# Substitutions in a minibinder against a DUF4376 domain-containing protein

The target is a DUF4376 domain-containing protein from the Chryseobacterium group.

Target sequence: MSNFALEIFDDESPKCRFYTVKLDGEELSETDKFFEKHYETDRLKPYVQQLSVFISDTIGTKRGAINDFFREERKAQALPPPAKIEIEEVDFGEDFPLRLYCMRLSSSCVILFNGGEKTSWAAQDGETKVAFREANHYADKIQMALNNGDIKLCAKKREILDTTTEKPYTELF

Starting binder sequence: MEEEEEELEEAIEEVKREVRLWRKAYYIFSYYISKNGSSPDDQEIERELYRLYKEARALLRELLAERR

Computed backbone of the complex, before any changes:
């Protein structure tokens, strides 16, 4: 038995569909939790806004989910990219204080997870450490479902489908 | 009975789309006015987008409760 479901986060962006995960019994998806929490923190609000534009505009509308936009984090990936990756729409800089974990399935399909603020106080043991472990758990379960043939990407590699029914996958992981 | 269940599921899906629409509009507009400066009208639009987002979420919560 699994304890999370896939949920659509943004299906209107032409270059990339975004999914998220929602834990069983919770109102908010993991990605909504990330945005709500950090948007309410005034010093972090501009960085949440930058990530939102990067996801919706750069990835979702203009460029798609090209590999250079993602940090590799074992089975999962993270946003934003390293500072050396130049983005016209936003300037993340070298010390961007947030990480949003995710899984890139294709240039047209990304699953967003949760994330956190990087802090030196906790020596990497705060929000990002927990979010990193959870993201890798989600990515592992999703990859296993892909490998086992429970789910697949559609022909355009944009939509996650139940392999048997070829409709959106609705089961808990 | 079956028609009512179909209508509820259709309403749930429509409201999910509204939540996504208003969330996206809210965050993008907020970024726009943070970069370009904001007028009182801009600030009112931002507040209205946030209100619409929260209202859609509240409605979705109510519809999901009815499913059970």
């Amino acid at each position: 038995m699994s304890n999370f479901a896939l949920e659509i986060f943004d299906d209107e962006s032409p270059k990339c569909r975004f999914y998220t995960v929602k834990l069983d019994g919770e109102e908010l998806s993991e990605t909504d939790k990330f945005f709500e929490k950090h948007y309410e923190t005034d010093r972090l609000k501009p960085y949440v806004q930058q990530l939102s534009v990067f996801i919706s505009d750069t990835i979702g509308t203009k460029r798609g989910a090209i590999n250079d936009f993602f940090r590799e984090e074992r089975k999962a990936q993270a946003l934003p990219p390293p500072a050396k990756i130049e983005i016209e729409e936003v300037d993340f800089g070298e010390d961007f204080p947030l990480r949003l974990y995710c899984m890139r399935l294709s240039s047209s399909c990304v699953i967003l997870f949760n994330g956190g603020e990087k802090t030196s106080w906790a020596a990497q043991d705060g929000e990002t450490k927990v979010a990193f472990r959870e993201a890798n758990h989600y990515a592992d379960k999703i990859q296993m479902a892909l490998n086992n043939g429970d789910i697949k990407l559609c022909a355009k590699k944009r939509e996650i489908l139940d392999t048997t029914t070829e409709k959106p996958y609705t089961e808990l992981f | 009975m079956e028609e009512e269940e179909e209508e509820l599921e259709e309403a749930i899906e429509e409201v999910k789309r509204e939540v996504r629409l208003w969330r996206k509009a809210y965050y993008i507009f907020s970024y726009y006015i943070s970069k370009n400066g904001s007028s009182p009208d801009d600030q009112e639009i931002e507040r209205e987008l946030y209100r619409l987002y929260k209202e859609a979420r509240a409605l979705l919560r109510e519809l999901l409760a009815e499913r059970r």

All structures and binding effects described here are computed, and however plausible they seem, none has been measured.

## Design 1: R23H/S34Y

R23H/S34Y is predicted to be very harmful. In the parent sequence, binder R23 lies against target F9, hydrogen-bonds to its backbone and forms a salt bridge with target D32, while binder S34 hydrogen-bonds to target Q49. Histidine lacks arginine's reach and dependable charge, and tyrosine is much bulkier than serine. The model cannot place this binder reliably, and either substitution could be responsible.

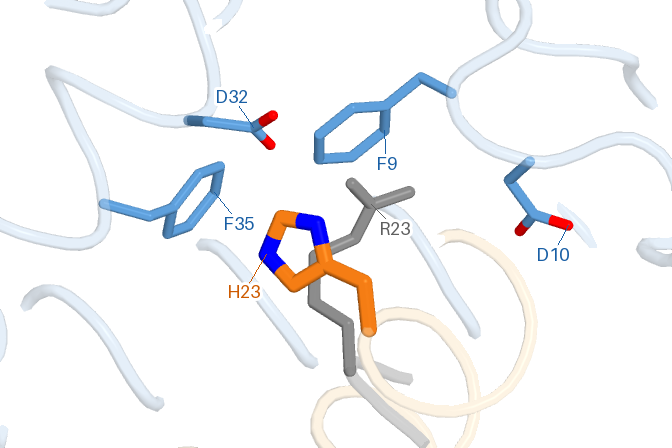
R23H near target F9, D10, D32 and F35, with the old side chain in gray, the new one in orange and target residues in blue. Each close-up shows one of several predicted models, with close polar atoms joined by dashes; the discussion ignores those that don't recur across predictions.

## Design 2: R20Y/R61K

With R20Y/R61K, the binder is far less likely to bind, by the model. Binder R20, in the first helix, rests on target I8 and F9 and pairs with D11; binder R61, in the second, pairs with target E27. Lysine keeps its positive charge and tyrosine does not, which makes R20Y the likelier cause, though there is no trustworthy complex to inspect.

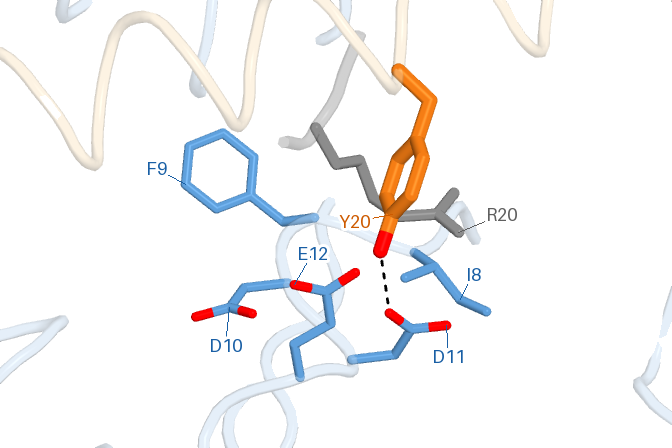
R20Y beside target I8, F9, D10, D11 and E12.

## Design 3: R20F/E46D

R20F/E46D gives a large predicted loss. Binder E46 only grazes target Y39 and K45, so shortening it seems the smaller change. Phenylalanine at position 20 offers a nonpolar surface but no charge for target D11. Again the binder's placement is uncertain.

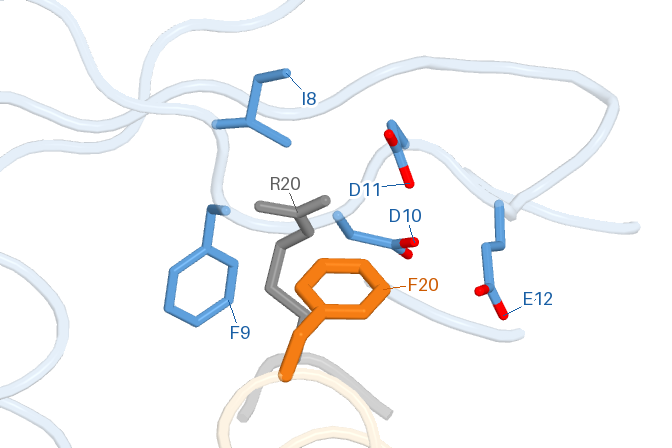
R20F with target residues I8 through E12.

## Design 4: M1G/Y26F

M1G/Y26F is expected to enhance affinity. Binder position 1 has no lasting contact with the target before or after. In the first helix, binder Y26 both stacks against and hydrogen-bonds to target Y39, and F26 keeps only the ring contact. The hydroxyl therefore appears dispensable, although the gain cannot be assigned to either substitution alone. This design becomes the parent sequence.

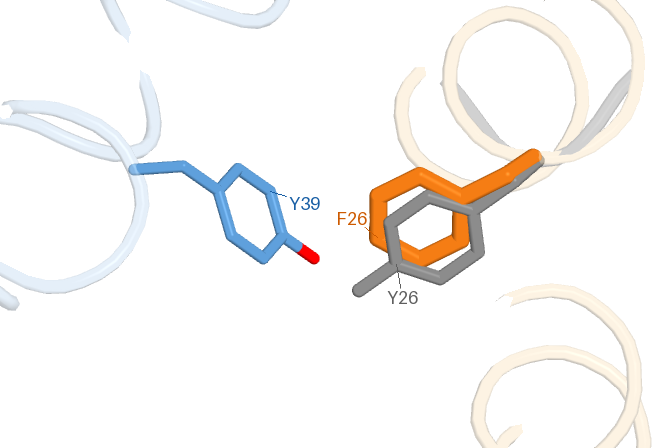
Y26F next to target Y39.

## Design 5: R23H/Y31L

The model rates R23H/Y31L as much less likely to bind and finds no convincing arrangement for it. Besides disturbing the R23 contacts with target F9 and D32, the design replaces binder Y31, whose ring spreads over target Q49, Q50 and V53. Leucine is hydrophobic too, but smaller and not flat. Its own effect cannot be separated from that of R23H.

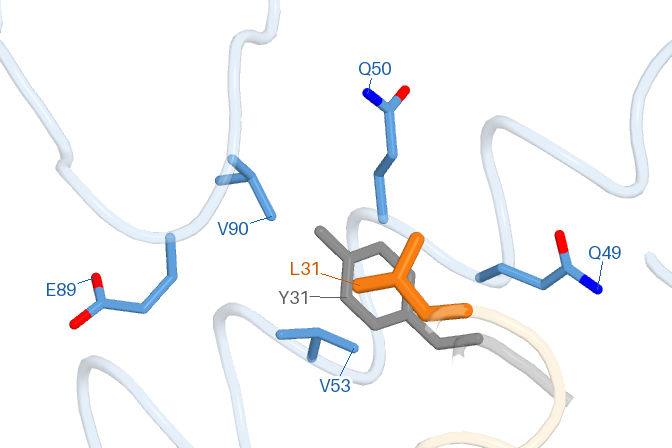
Y31L among target Q49, Q50, V53, E89 and V90.

## Design 6: R23E/F26M

R23E/F26M is expected to reduce affinity sharply. Glutamate puts a negative charge where binder R23 pairs with target D32, which probably turns attraction into repulsion. Methionine also replaces the ring facing target Y39 with a flexible chain. The modelled complex is too uncertain to show what either new residue touches.

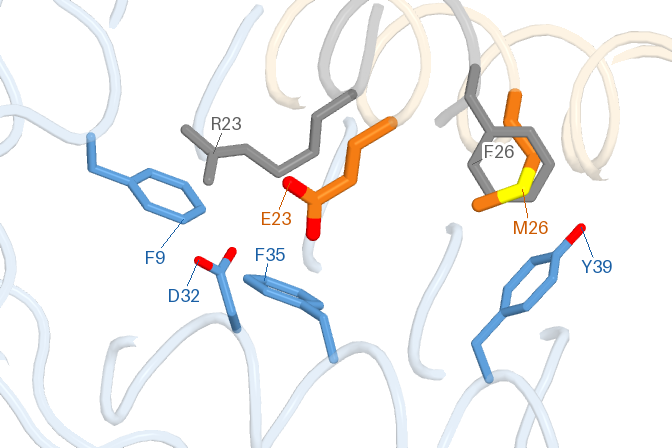
R23E and F26M with target F9, D32, F35 and Y39.

## Design 7: S34D

S34D is predicted to be helpful. Like the serine, binder D34 hydrogen-bonds to target Q49, and its carboxylate may be a better acceptor for the glutamine amide. Nearby, binder I28 gains contact with target V53 and binder Y31 with target V90, suggesting that the first helix sits a little more snugly. S34D is carried forward into the parent sequence.

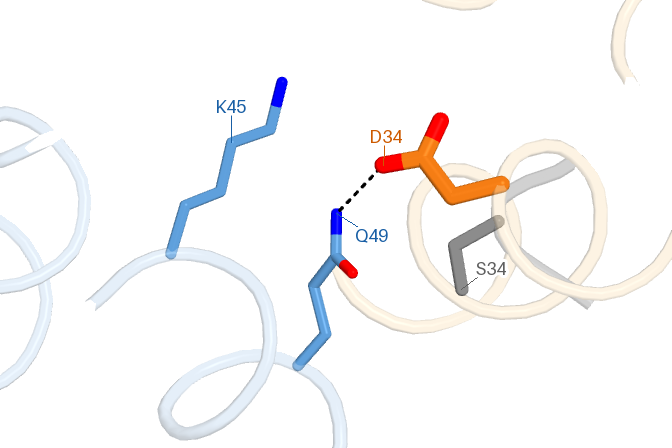
S34D near target K45 and Q49.

## Design 8: L52R

L52R is predicted to be harmless, with no clear benefit. Neither leucine nor arginine at this position in the binder's second helix engages the target consistently, which probably explains why such a different side chain is tolerated. The parent sequence keeps L52.

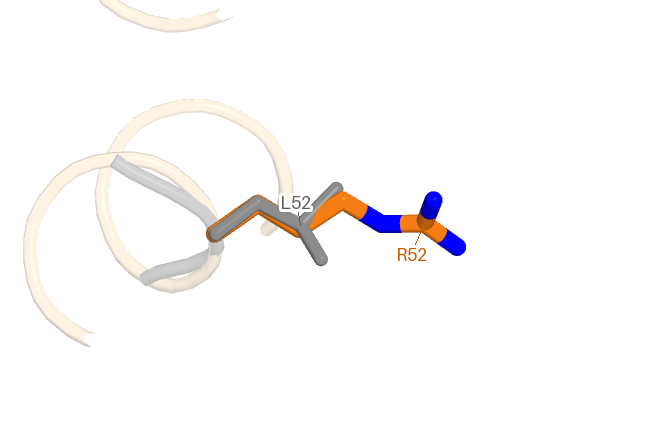
L52R, with no target residue close enough to be drawn.

## Design 9: R20N/R57T

A large predicted loss follows from R20N/R57T. Binder N20 hydrogen-bonds to the backbone of target F9 but gives up the arginine's packing and its salt bridge to D11. Binder R57 pairs with target E27 and E36 and leans on L28, whereas T57 merely brushes L28. Binder I28 also leaves target V53. Short, neutral side chains seem a poor match for these acidic patches, though the two effects are not separated.

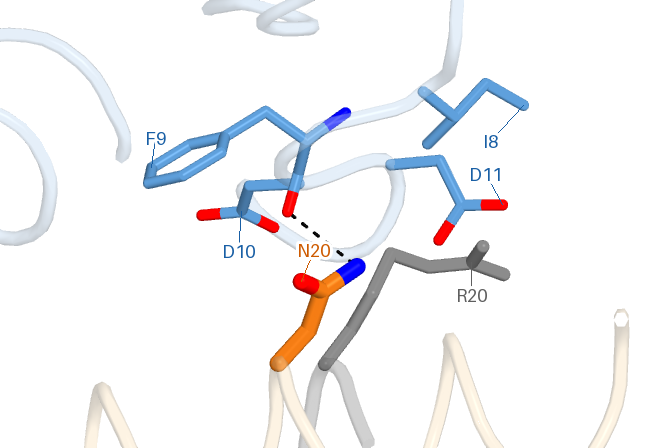
R20N beside target I8, F9, D10 and D11.

## Design 10: R23P/K24E

R23P/K24E is predicted to be severely harmful, and no reliable complex emerges. Proline removes the arginine that holds target F9 and D32 and is likely to distort the first helix. Binder K24 forms a salt bridge with target D10 and a hydrogen bond with S13, so a glutamate there would face a like charge. Either change could be enough.

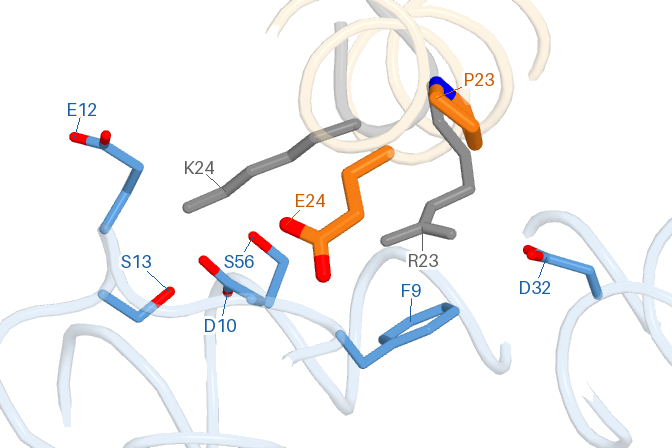
R23P and K24E with target F9, D10, E12, S13, D32 and S56.

## Design 11: R23W

R23W alone is expected to reduce affinity greatly. Binder W23 lies against target F9, F35 and S52, but the backbone hydrogen bond to F9 and the salt bridge to D32 disappear. Other contacts shift: binder Y50 picks up target Y39 and E40, binder S30 and E46 lose their hydrogen bonds to Y39, and binder I28 loses target V53. This single substitution suggests that added aromatic surface cannot replace arginine's charge and hydrogen bonding.

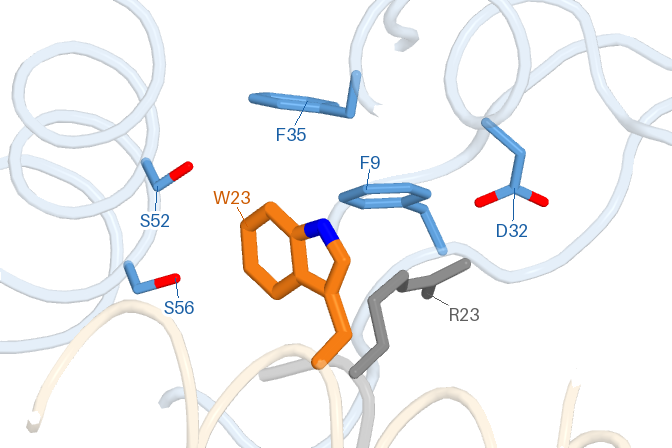
R23W among target F9, D32, F35, S52 and S56.

## Design 12: S30A/R57L

By the model, S30A/R57L makes binding less likely. Binder S30 hydrogen-bonds to target Y39 and Q49, while A30 only rests against Q49. Binder L57 hardly reaches target L28 and E36 and cannot form the arginine's salt bridges. Binder Y50 gains contact with target Y39, and binder I28 loses target V53. The missing polar interactions probably account for the loss, in unknown proportions.

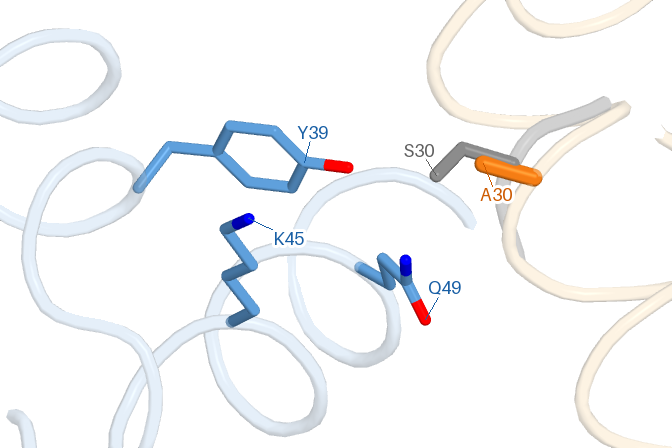
S30A near target Y39, K45 and Q49.

## Design 13: Y31R/D34E

Y31R/D34E brings a steep predicted loss. Binder R31 still covers target Q49, Q50 and V53, but lacks the tyrosine's contact with V90 and its hydrogen bond to the E89 backbone. The longer E34 touches target Q49 without hydrogen-bonding to it. Binder Y27 and I28 also lose target V48 and V53, respectively. This end of the helix seems to need a precise fit as well as suitable chemistry.

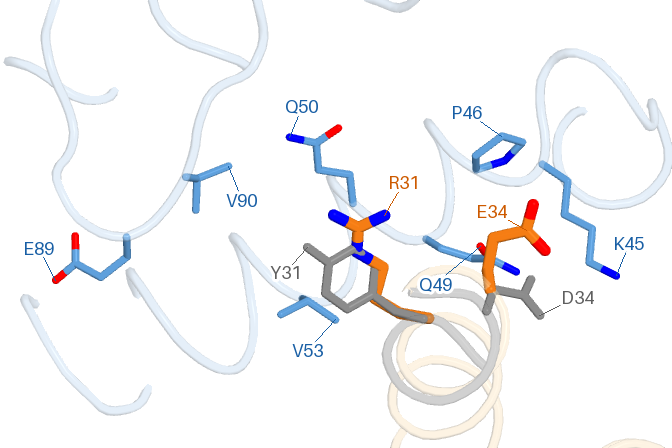
Y31R and D34E with target K45, P46, Q49, Q50, V53, E89 and V90.

## Design 14: R23H/Y53F

R23H/Y53F is far less likely to bind, according to the model. Binder H23 contacts target F9 and F35 without the arginine's hydrogen bond or salt bridge. Binder F53 lacks the hydroxyl that bonds Y53 to target E36 and drops out of the interface, and binder I28 loses target V53. New polar contacts, from binder E46 to target K45 and from binder Y50 and K54 to target E40, evidently do not compensate.

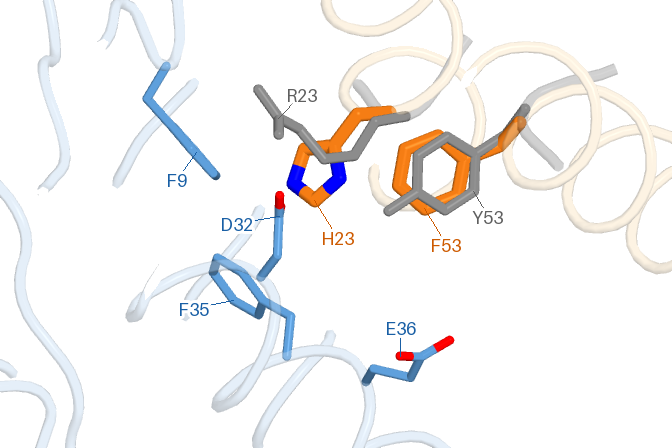
R23H and Y53F near target F9, D32, F35 and E36.

## Design 15: K35R

K35R leaves predicted affinity about the same. Binder K35 only skims target E89, whereas R35 hydrogen-bonds to target Q49 and the P46 backbone. Binder D34 gains packing against Q49, while binder I28 loses target V53. These changes may cancel, or hydrogen bonds at this edge may add little over those to water. The parent sequence retains K35.

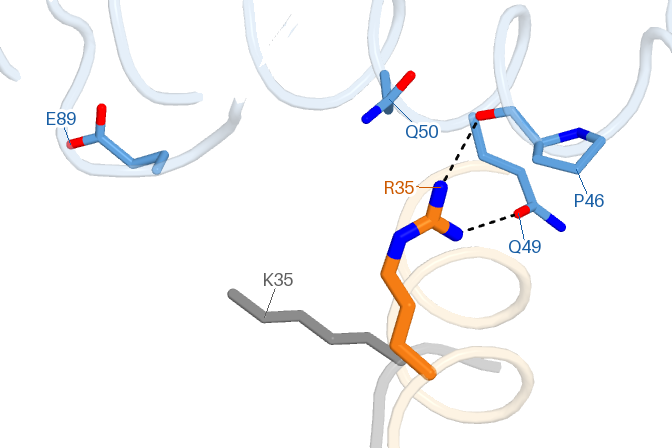
R35 replacing K35 beside target P46, Q49, Q50 and E89.

## Design 16: R61K

On its own, R61K is predicted to be harmless. Binder K61 preserves both the packing and the salt bridge with target E27, so either basic residue seems adequate. This supports R20Y as the cause of the predicted loss in design 2, although the parent sequence has since changed. R61 stays.

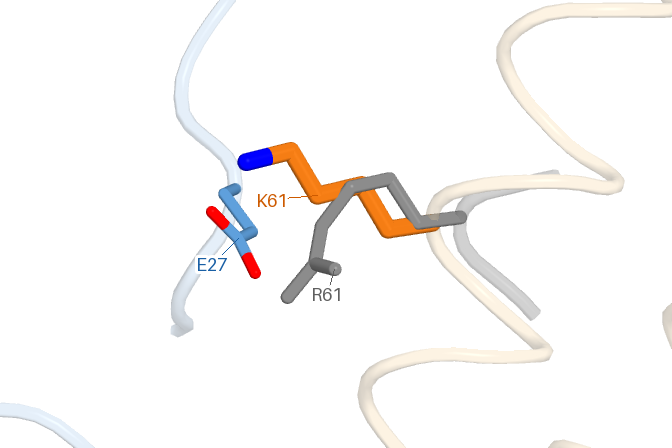
R61K next to target E27.

## Design 17: Y53W/R68Q

Y53W/R68Q yields a predicted gain. Binder W53 trades the tyrosine's hydrogen bond to target E36 for packing against it; the larger ring may reach a surface that F53 did not. The terminal binder residue 68 stays clear of the interface in both forms. Binder Y27, Y31 and E46 lose contacts with target V48, V90 and Y39, respectively, so the contacts alone do not explain the gain. Both substitutions enter the parent sequence.

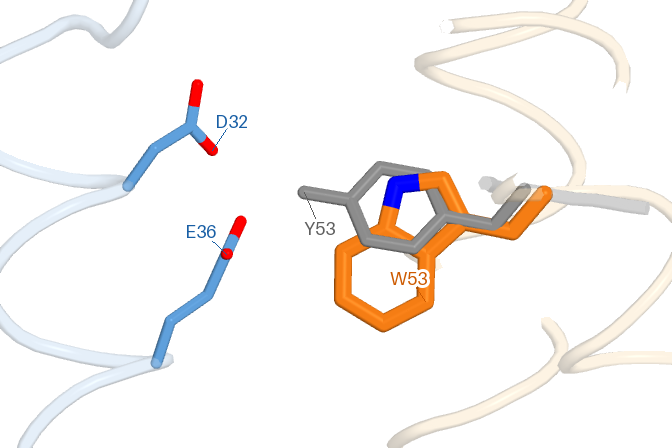
Y53W beside target D32 and E36.

## Design 18: Y27W/Y32F

Y27W/Y32F is expected to reduce affinity. Binder W27 keeps the tyrosine's contacts with target F35, Y39 and S52 and adds V48. However, binder F32 cannot make the hydrogen bond from Y32 to target D57, and binder Y31 loses its bond to the target E89 backbone. The lost bonds may outweigh the extra packing, or the larger ring may displace the helix. The parent sequence is unchanged.

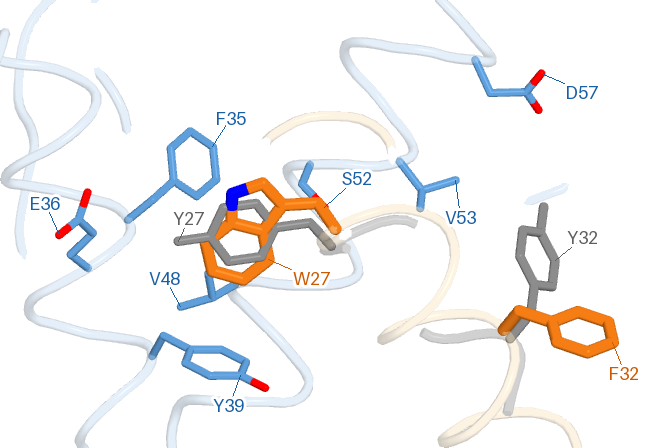
Y27W and Y32F with target F35, E36, Y39, V48, S52, V53 and D57.

## Final sequence and what the target favors

The best overall is design 17, which carries M1G/Y26F/S34D/Y53W/R68Q. It has a confidently modelled interface and a large predicted gain over the starting binder.

Final binder sequence: GEEEEEELEEAIEEVKREVRLWRKAFYIFSYYIDKNGSSPDDQEIERELYRLWKEARALLRELLAERQ

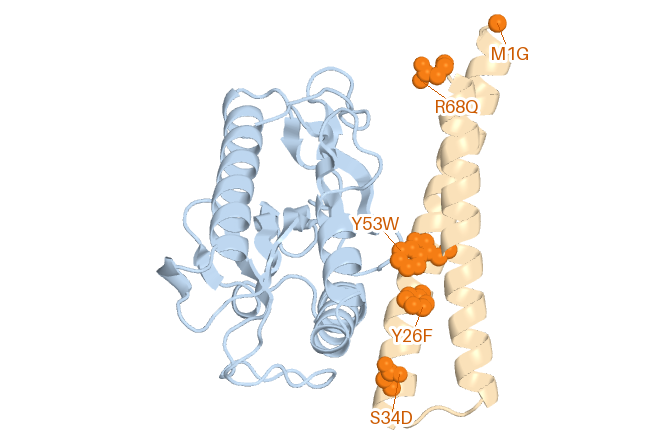
The final complex, with the target in pale blue, the binder in pale orange and side chains that differ from the start as orange spheres.

The predictions favor long, basic side chains facing the target's acidic residues. Binder R23 has the clearest support: it combines packing and a backbone hydrogen bond at target F9 with a salt bridge to D32, and every design replacing it shows a large predicted loss. Binder R20 and K24 pair with target D11 and D10, binder K54 and R57 with target E36, and arginine or lysine at position 61 with target E27. The case for R20, K24 and R57 comes from paired substitutions, and K54 is untested.

Along the first helix, the model favors binder F26 and Y27 around target Y39, I28 and Y31 against target V53, and the hydroxyls of Y31 and Y32 toward the target E89 backbone and D57. Aspartate is preferred to serine at position 34, facing target Q49. In the second helix, tryptophan at position 53 appears to suit target E36, though its gain is shared with R68Q. Positions 35 and 52 tolerate arginine without predicted benefit.

The predictions argue against neutralizing or reversing the basic contacts, placing proline in the binding helix, and giving up well-placed polar interactions for extra bulk.